Client: The target is the UDP-N-acetylglucosamine transferase subunit ALG13, from Protostomia.

Target sequence: MASRSRERLYVTVGTTKFDSLIKEIASSHILAALKKLGFCEVILQIGRGDYIPEDIELSANTPKVSYYRFKDSTASDIAQADLVICHAGAGSIMDALGAGKSVLVVINEELMGNHQIELAEKLAKESFLNYCTVSRLQESLESIDMSKLKPFPPGEPHKFVAYLDALLGFV

Starting minibinder: DAKYDLTYAALGALYIEEKVKDPKKRRKALAALLKKFAKKTKDPTLKKLFEKLAERVKSSDDPDETKKIQKELIKAI

Computed backbone of the complex, before any changes:
Amino acid sequence: MASRSRERLYVTVGTTKFDSLIKEIASSHILAALKKLGFCEVILQIGRGDYIPEDIELSANTPKVSYYRFKDSTASDIAQADLVICHAGAGSIMDALGAGKSVLVVINEELMGNHQIELAEKLAKESFLNYCTVSRLQESLESIDMSKLKPFPPGEPHKFVAYLDALLGFV
Amino acid sequence: DAKYDLTYAALGALYIEEKVKDPKKRRKALAALLKKFAKKTKDPTLKKLFEKLAERVKSSDDPDETKKIQKELIKAI
């Protein structure tokens, strides 16, 4: 059975700058680890980042890597992913979990000022997602058991985000 | 289920904090969100919590009130 040919990783940072995450994912060691785990394709949504992952060495031991800054919607890339890695933004978390995806949240320790870390920890304790820091990314990828994650609570996260946007005057 | 309502309310509160910079607009939005969840939830204890927090944020002039309420929602999970 050739299950590895269908393994897709989607990485999203929303509208933020998270260069340390994108650099780490694009490193040769992480790409090799992802290939060993069965990932054959990695899509990097890099947002406002300064780092451009263009100089990735192609080899049989790495997944195919592509990147982009923004699309009108992340929904298709999320729907096609087997694992979503995202920054600790509430919108990104709701989009990925609401689509029923396994999620690894990576904490940006350089961004402080709200309770993103505490919320990620609570959701991880409930087995809705996993979280890590950038420095622990490889360990987390190698230890994650996607079969142990609970389905996120029923609801329509896309409708909830739309309600929030309307409430805030964005639509 | 009460845990689901709390989780969505906490995520919504965080979303408001991330997207809105004006503390007065943050308080208005969070009050409306909490009132929505107070009407929606079937858990009487959670209904009382959402009503209490909605009234507190509505009547507050504290620019940090939305962060305090975020913390309380997350702790309640």
């Amino acid at each position: 059975m050739a299950s590895r040919s269908r393994e897709r990783l989607y990485v999203t940072v929303g509208t933020t700058k998270f260069d340390s995450l994108i650099k780490e994912i694009a490193s040769s060691h992480i790409l090799a680890a992802l290939k060993k785990l069965g990932f054959c394709e990695v899509i990097l949504q890099i947002g406002r980042g300064d780092y451009i992952p263009e100089d990735i060495e192609l080899s049989a031991n790495t997944p195919k890597v592509s990147y982009y800054r923004f699309k009108d919607s992340t929904a298709s890339d999320i729907a096609q992913a087997d694992l979503v890695i995202c920054h600790a933004g509430a919108g990104s978390i709701m989009d990925a979990l609401g689509a029923g995806k396994s999620v690894l949240v990576v904490i940006n320790e350089e961004l402080m000022g709200n309770h993103q870390i505490e919320l990620a920890e609570k959701l991880a304790k409930e087995s809705f997602l996993n979280y890590c820091t950038v420095s622990r990314l490889q360990e987390s990828l190698e230890s994650i058991d996607m079969s142990k994650l609970k389905p996120f609570p029923p609801g329509e996260p896309h409708k909830f985000v739309a309600y929030l946007d309307a409430l805030l005057g964005f639509v | 289920d009460a845990k689901y309502d709390l989780t969505y309310a906490a995520l919504g509160a965080l979303y408001i904090e991330e997207k809105v910079k004006d503390p007065k607009k943050r308080r208005k939005a969070l009050a409306a969100l909490l009132k929505k969840f107070a009407k929606k939830t079937k858990d009487p204890t959670l209904k009382k919590l959402f009503e209490k927090l909605a009234e507190r944020v509505k009547s507050s002039d504290d620019p940090d009130e939305t962060k305090k309420i975020q913390k309380e929602l997350i702790k309640a999970i």

Consultant: All structures and binding effects here are computed predictions, not experimental measurements.

Client: The first candidate combines the binder edits Glu18Lys, Leu33His and Lys36Arg. Glu18 hydrogen-bonds to the target's Gln116 and Ala90 backbone, while Leu33 and Lys36 lie against its Phe160 and Tyr163. What happens?

Consultant: It comes out behind in the prediction. His33 and Arg36 keep those partners, but Lys18 loses the hydrogen bonds and only grazes the target's Thr16. That loss is a plausible cause, though the edits cannot be separated.

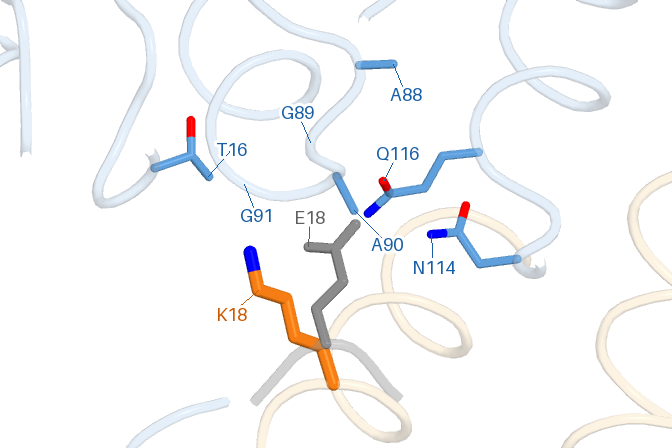
Glu18Lys near the target's Gly89, Ala90 and Gln116, with the old side chain gray, the new one orange and target residues blue. Dashes in these pictures mark polar contacts in a single prediction; the text counts only contacts that most of the models share.

Client: What about Glu17Leu, in the binder's first helix? Glu17 has no lasting contact with the target.

Consultant: Predicted binding is improved, and this becomes the working design. Leu17 rests against the target's His115, probably offering the ring a better nonpolar surface than glutamate does.

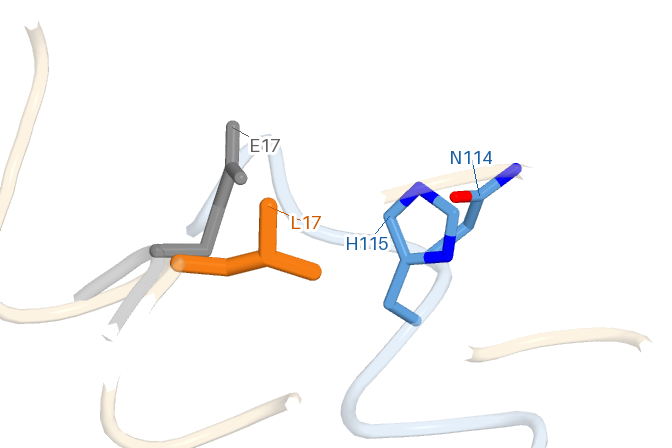
Glu17Leu with the target's Asn114 and His115.

Client: And Leu14Ile? Leu14 sits among the target's Ala90, His115, Gln116 and Leu119.

Consultant: The candidate is less likely to bind, by the model. Ile14 loses Gln116 while keeping the others. Isoleucine branches closer to the backbone, so shape seems to matter as well as hydrophobicity.

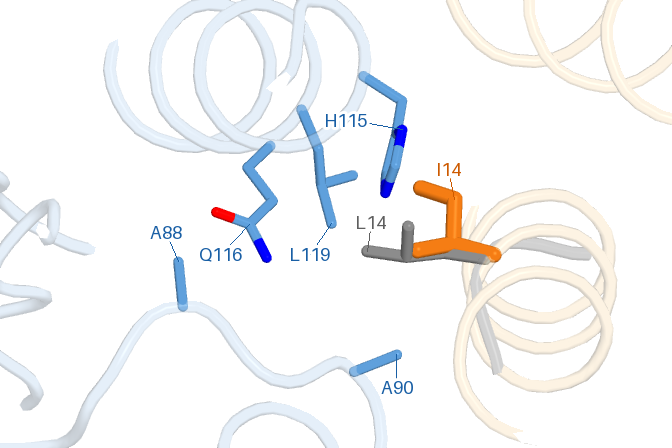
Leu14Ile among the target's Ala90, His115, Gln116 and Leu119.

Client: The binder's last residue, Ile77, touches the target's Lys122 and Glu126. How does Ile77Tyr do?

Consultant: It is expected to reduce affinity. Tyr77 keeps both partners, but the binder's Lys3 and Tyr4 lose the target's Phe128, and Tyr4 loses a hydrogen bond to the target's Pro151 backbone. The bulky ring may nudge the first helix aside.

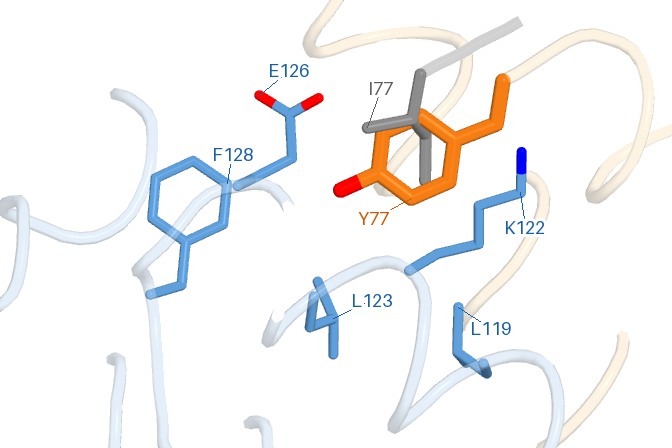
Ile77Tyr beside the target's Lys122, Glu126 and Phe128.

Client: Suppose Leu11Arg, Gly12Lys and Lys36Pro come together. Leu11 nestles against the target's Ala90, Ile93, Met94 and Leu119, Gly12 skims its Met94, Phe160 and Leu164, and Lys36 meets its Tyr163.

Consultant: Predicted binding is sharply reduced, and no reliable bound arrangement emerges. Long, charged side chains would crowd a hydrophobic patch, and proline could disrupt the binder's second helix. Any of these might be responsible.

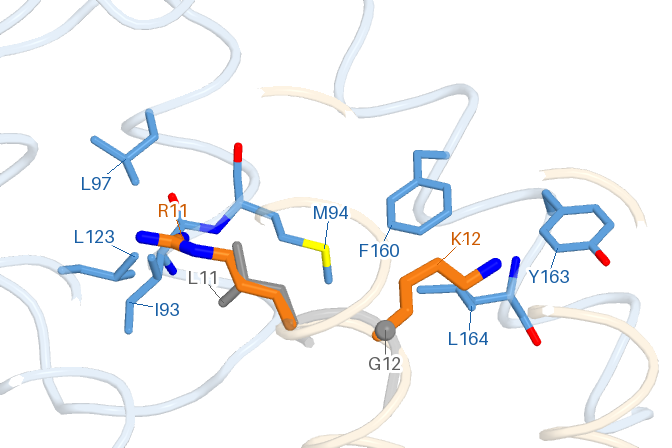
Leu11Arg and Gly12Lys, laid onto the earlier design's pose, near the target's Ile93, Met94, Phe160 and Leu164.

Client: How about Ala10Met, where the alanine touches the target's Leu119?

Consultant: That edit is predicted to be damaging. Met10 finds no partner beyond Leu119, while the binder's Lys3 and Tyr4 give up some contacts. The extra length may shift the helix.

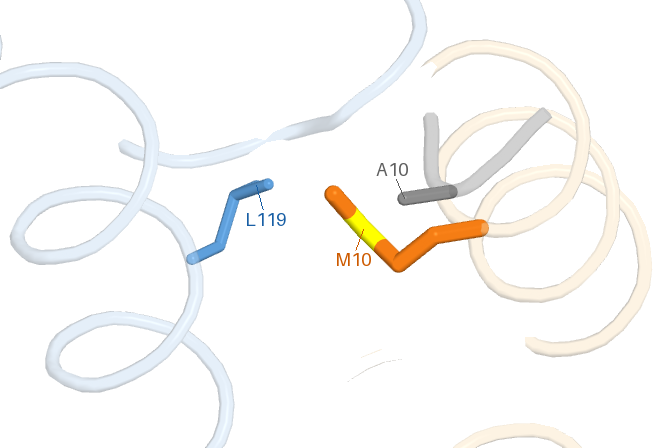
Ala10Met with the target's Leu119.

Client: Now take Ile16Asn, Leu33Phe and Ile77Ala. Ile16 contacts the target's Leu168, Leu33 its Phe160 and Leu164, and Ile77 its Lys122 and Glu126.

Consultant: The candidate falls far behind in the prediction, with no trustworthy placement on the target. Asn16 and Ala77 remove nonpolar surface, and Phe33 may be too bulky, but their individual effects are unknown.

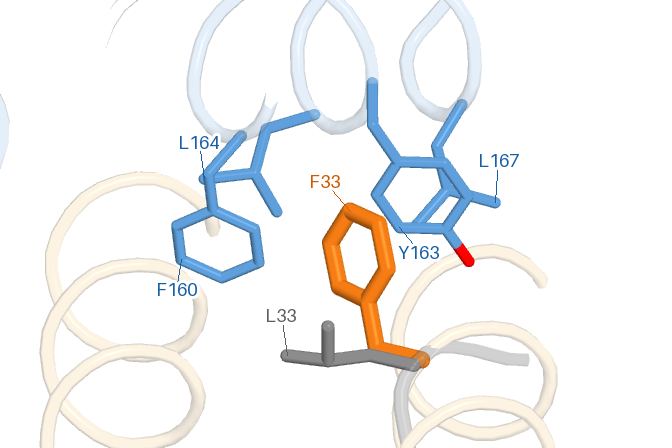
Leu33Phe, laid onto the earlier design's pose, near the target's Phe160, Tyr163, Leu164 and Leu167.

Client: In the binder's second helix, Ala29 faces the target's Leu167. What does Ala29Ile do?

Consultant: It makes binding less likely, by the model, even though Ile29 reaches the target's Leu168 as well as Leu167. The contacts don't explain this, but space may be tight.

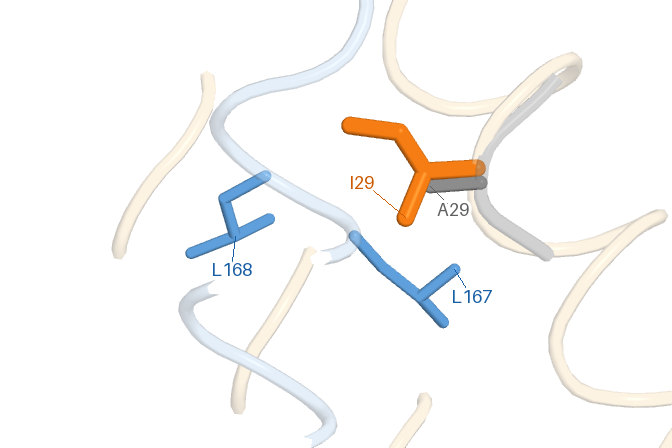
Ala29Ile with the target's Leu167 and Leu168.

Client: And Tyr15Glu? Tyr15 lies across the target's Ala90, Gly91, Met94, Val161, Leu164 and Leu168, and hydrogen-bonds to its Asp165.

Consultant: Predicted binding is reduced. Glu15 retains only Met94 and Leu164 and brings a negative charge close to Asp165. The binder's Lys19 gains a salt bridge to that aspartate, but apparently cannot make up for the missing ring and hydroxyl.

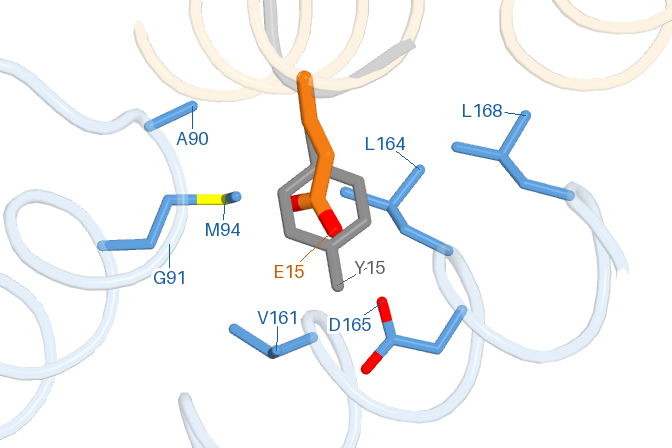
Tyr15Glu among the target's Ala90, Met94, Leu164, Asp165 and Leu168.

Client: What if Ile77, against the target's Lys122 and Glu126, takes the edit Ile77Arg?

Consultant: This is predicted to be highly damaging, and the model cannot place the binder with confidence. Arginine could in principle pair with Glu126, but Lys122 has the same charge as arginine. Given the tyrosine result, compact nonpolar packing may matter more here.

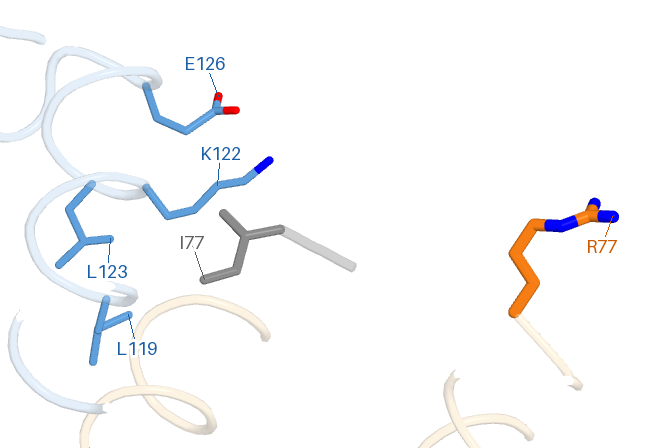
Ile77Arg, laid onto the earlier design's pose, near the target's Leu119, Lys122, Leu123 and Glu126.

Client: How does Ala29Met fare, replacing the alanine next to the target's Leu167?

Consultant: The candidate is much less likely to bind, by the model. Like isoleucine, Met29 reaches the target's Leu167 and Leu168, but here the binder's Lys3 and Tyr4 also lose contacts. Both results suggest that a small residue lets the binder seat properly.

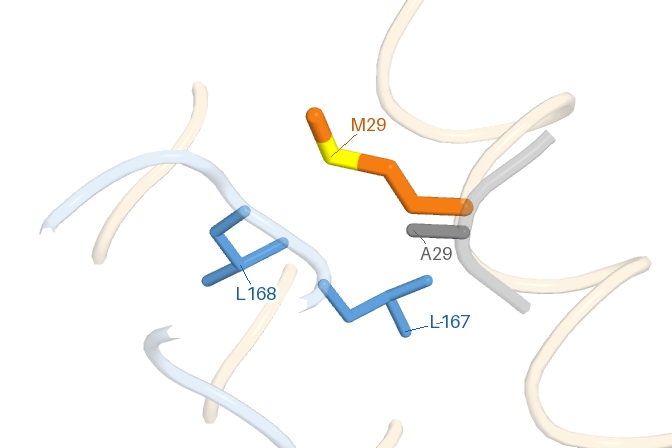
Ala29Met with the target's Leu167 and Leu168.

Client: Consider Glu18Met. Glu18 touches the target's Gly89 and hydrogen-bonds to its Gln116 and Ala90 backbone.

Consultant: It is expected to reduce affinity greatly. Met18 leans on the target's His115 and Gln116 without those hydrogen bonds, and the binder's Lys71 loses its salt bridge to the target's Glu118. Lys18 also lacks the hydrogen bonds, which supports glutamate's role as a polar anchor.

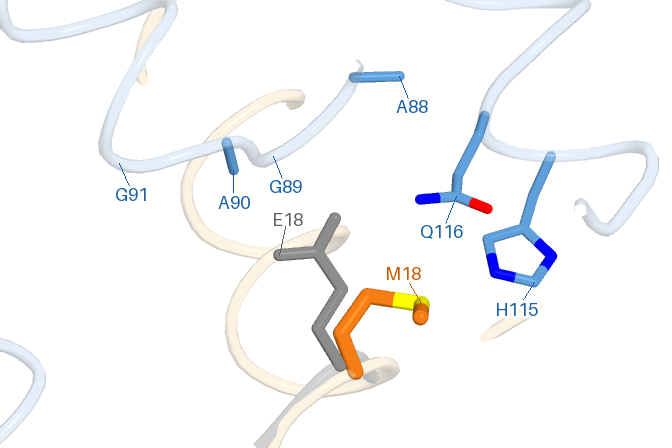
Glu18Met near the target's Gly89, Ala90, His115 and Gln116.

Client: What about Ile77Asn, at the position facing the target's Lys122 and Glu126?

Consultant: Predicted binding drops steeply, leaving no dependable model of the complex. With tyrosine, arginine and asparagine all trailing, isoleucine's compact hydrocarbon probably suits the nonpolar stems of those charged target residues.

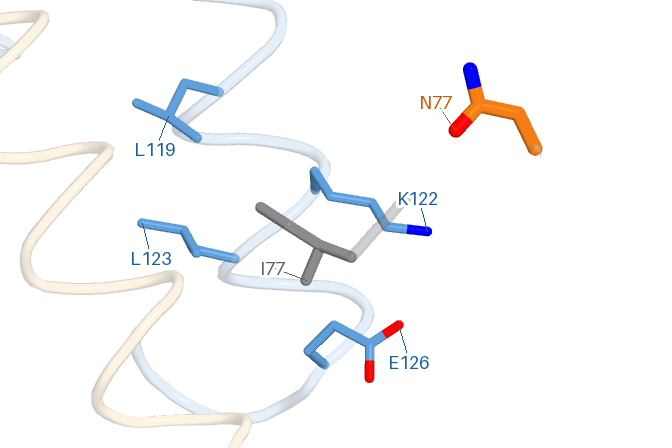
Ile77Asn, laid onto the earlier design's pose, near the target's Leu119, Lys122, Leu123 and Glu126.

Client: Another candidate carries Thr7Val, Lys36Leu and Gln70Leu. Thr7 touches the target's Leu123 and Phe152, Lys36 touches its Tyr163, and Gln70 hydrogen-bonds to its His115.

Consultant: It comes out ahead in the prediction, so all three edits join Glu17Leu in the working design. The partners stay the same, with Leu70 trading the hydrogen bond for packing. Nonpolar side chains probably suit these rings and the leucine better, although no single edit can take the credit.

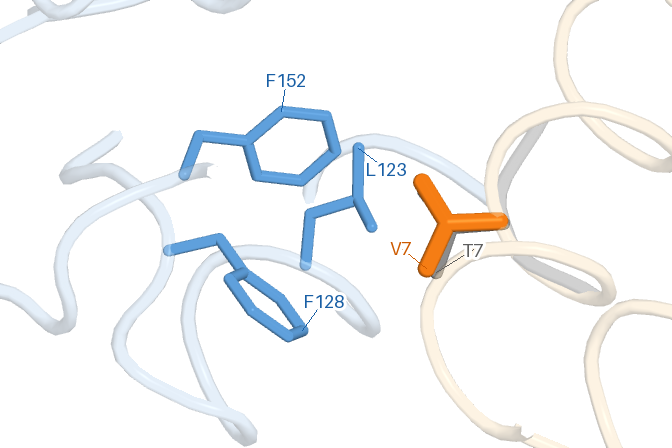
Thr7Val with the target's Leu123, Phe128 and Phe152.

Client: And Tyr8Trp? Tyr8 rests against the target's Phe152 and Phe160.

Consultant: It is predicted to be advantageous and is carried forward. Trp8 keeps both phenylalanines and also reaches the target's Met94 and Gly98. The larger ring likely fills room that tyrosine leaves empty.

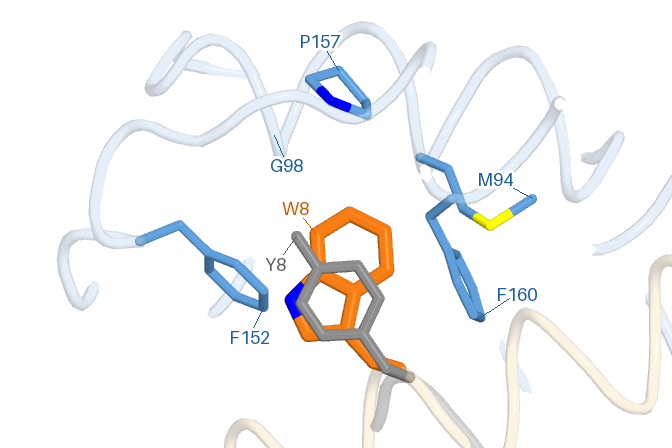
Tyr8Trp among the target's Met94, Gly98, Phe152, Pro157 and Phe160.

Client: Which design is best overall?

Consultant: That last one, with Thr7Val, Tyr8Trp, Glu17Leu, Lys36Leu and Gln70Leu. It is far more likely to bind than the starting design, by the model, and its interface is confidently predicted.

Final sequence: DAKYDLVWAALGALYILEKVKDPKKRRKALAALLKLFAKKTKDPTLKKLFEKLAERVKSSDDPDETKKILKELIKAI

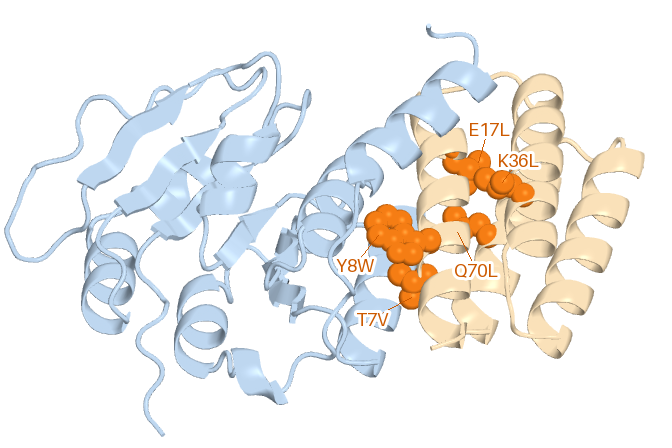
The whole final complex, with the target pale blue, the binder pale orange and side chains that differ from the start as orange spheres.

Client: So what does this target want from a binder?

Consultant: The predictions favor a largely hydrophobic first helix with well-placed polar anchors. On the binder, Val7 and Trp8 cover the target's Phe152, with Trp8 extending to its Met94 and Phe160, while Leu11 and Leu14 meet its Ala90 and Leu119. Position 15 favors tyrosine, for broad packing and a hydrogen bond to the target's Asp165. Position 18 favors glutamate, bonded to the target's Gln116 and Ala90 backbone.

Around this core, the favored binder has Leu33 on the target's Phe160, Leu36 on its Tyr163, Leu70 on its His115 and Ile77 on its Lys122, though the evidence for those leucines comes from combined edits. Leucine is also favored at binder position 17, even though its His115 contact is not evident in the final complex.

The predictions argue against enlarging the binder's Ala10 or Ala29, swapping Leu14 for isoleucine, removing Glu18's hydrogen bonds, placing an acid opposite the target's Asp165, or making position 77 bulky or polar. Added bulk appears to help only where the target has room for it, as at position 8.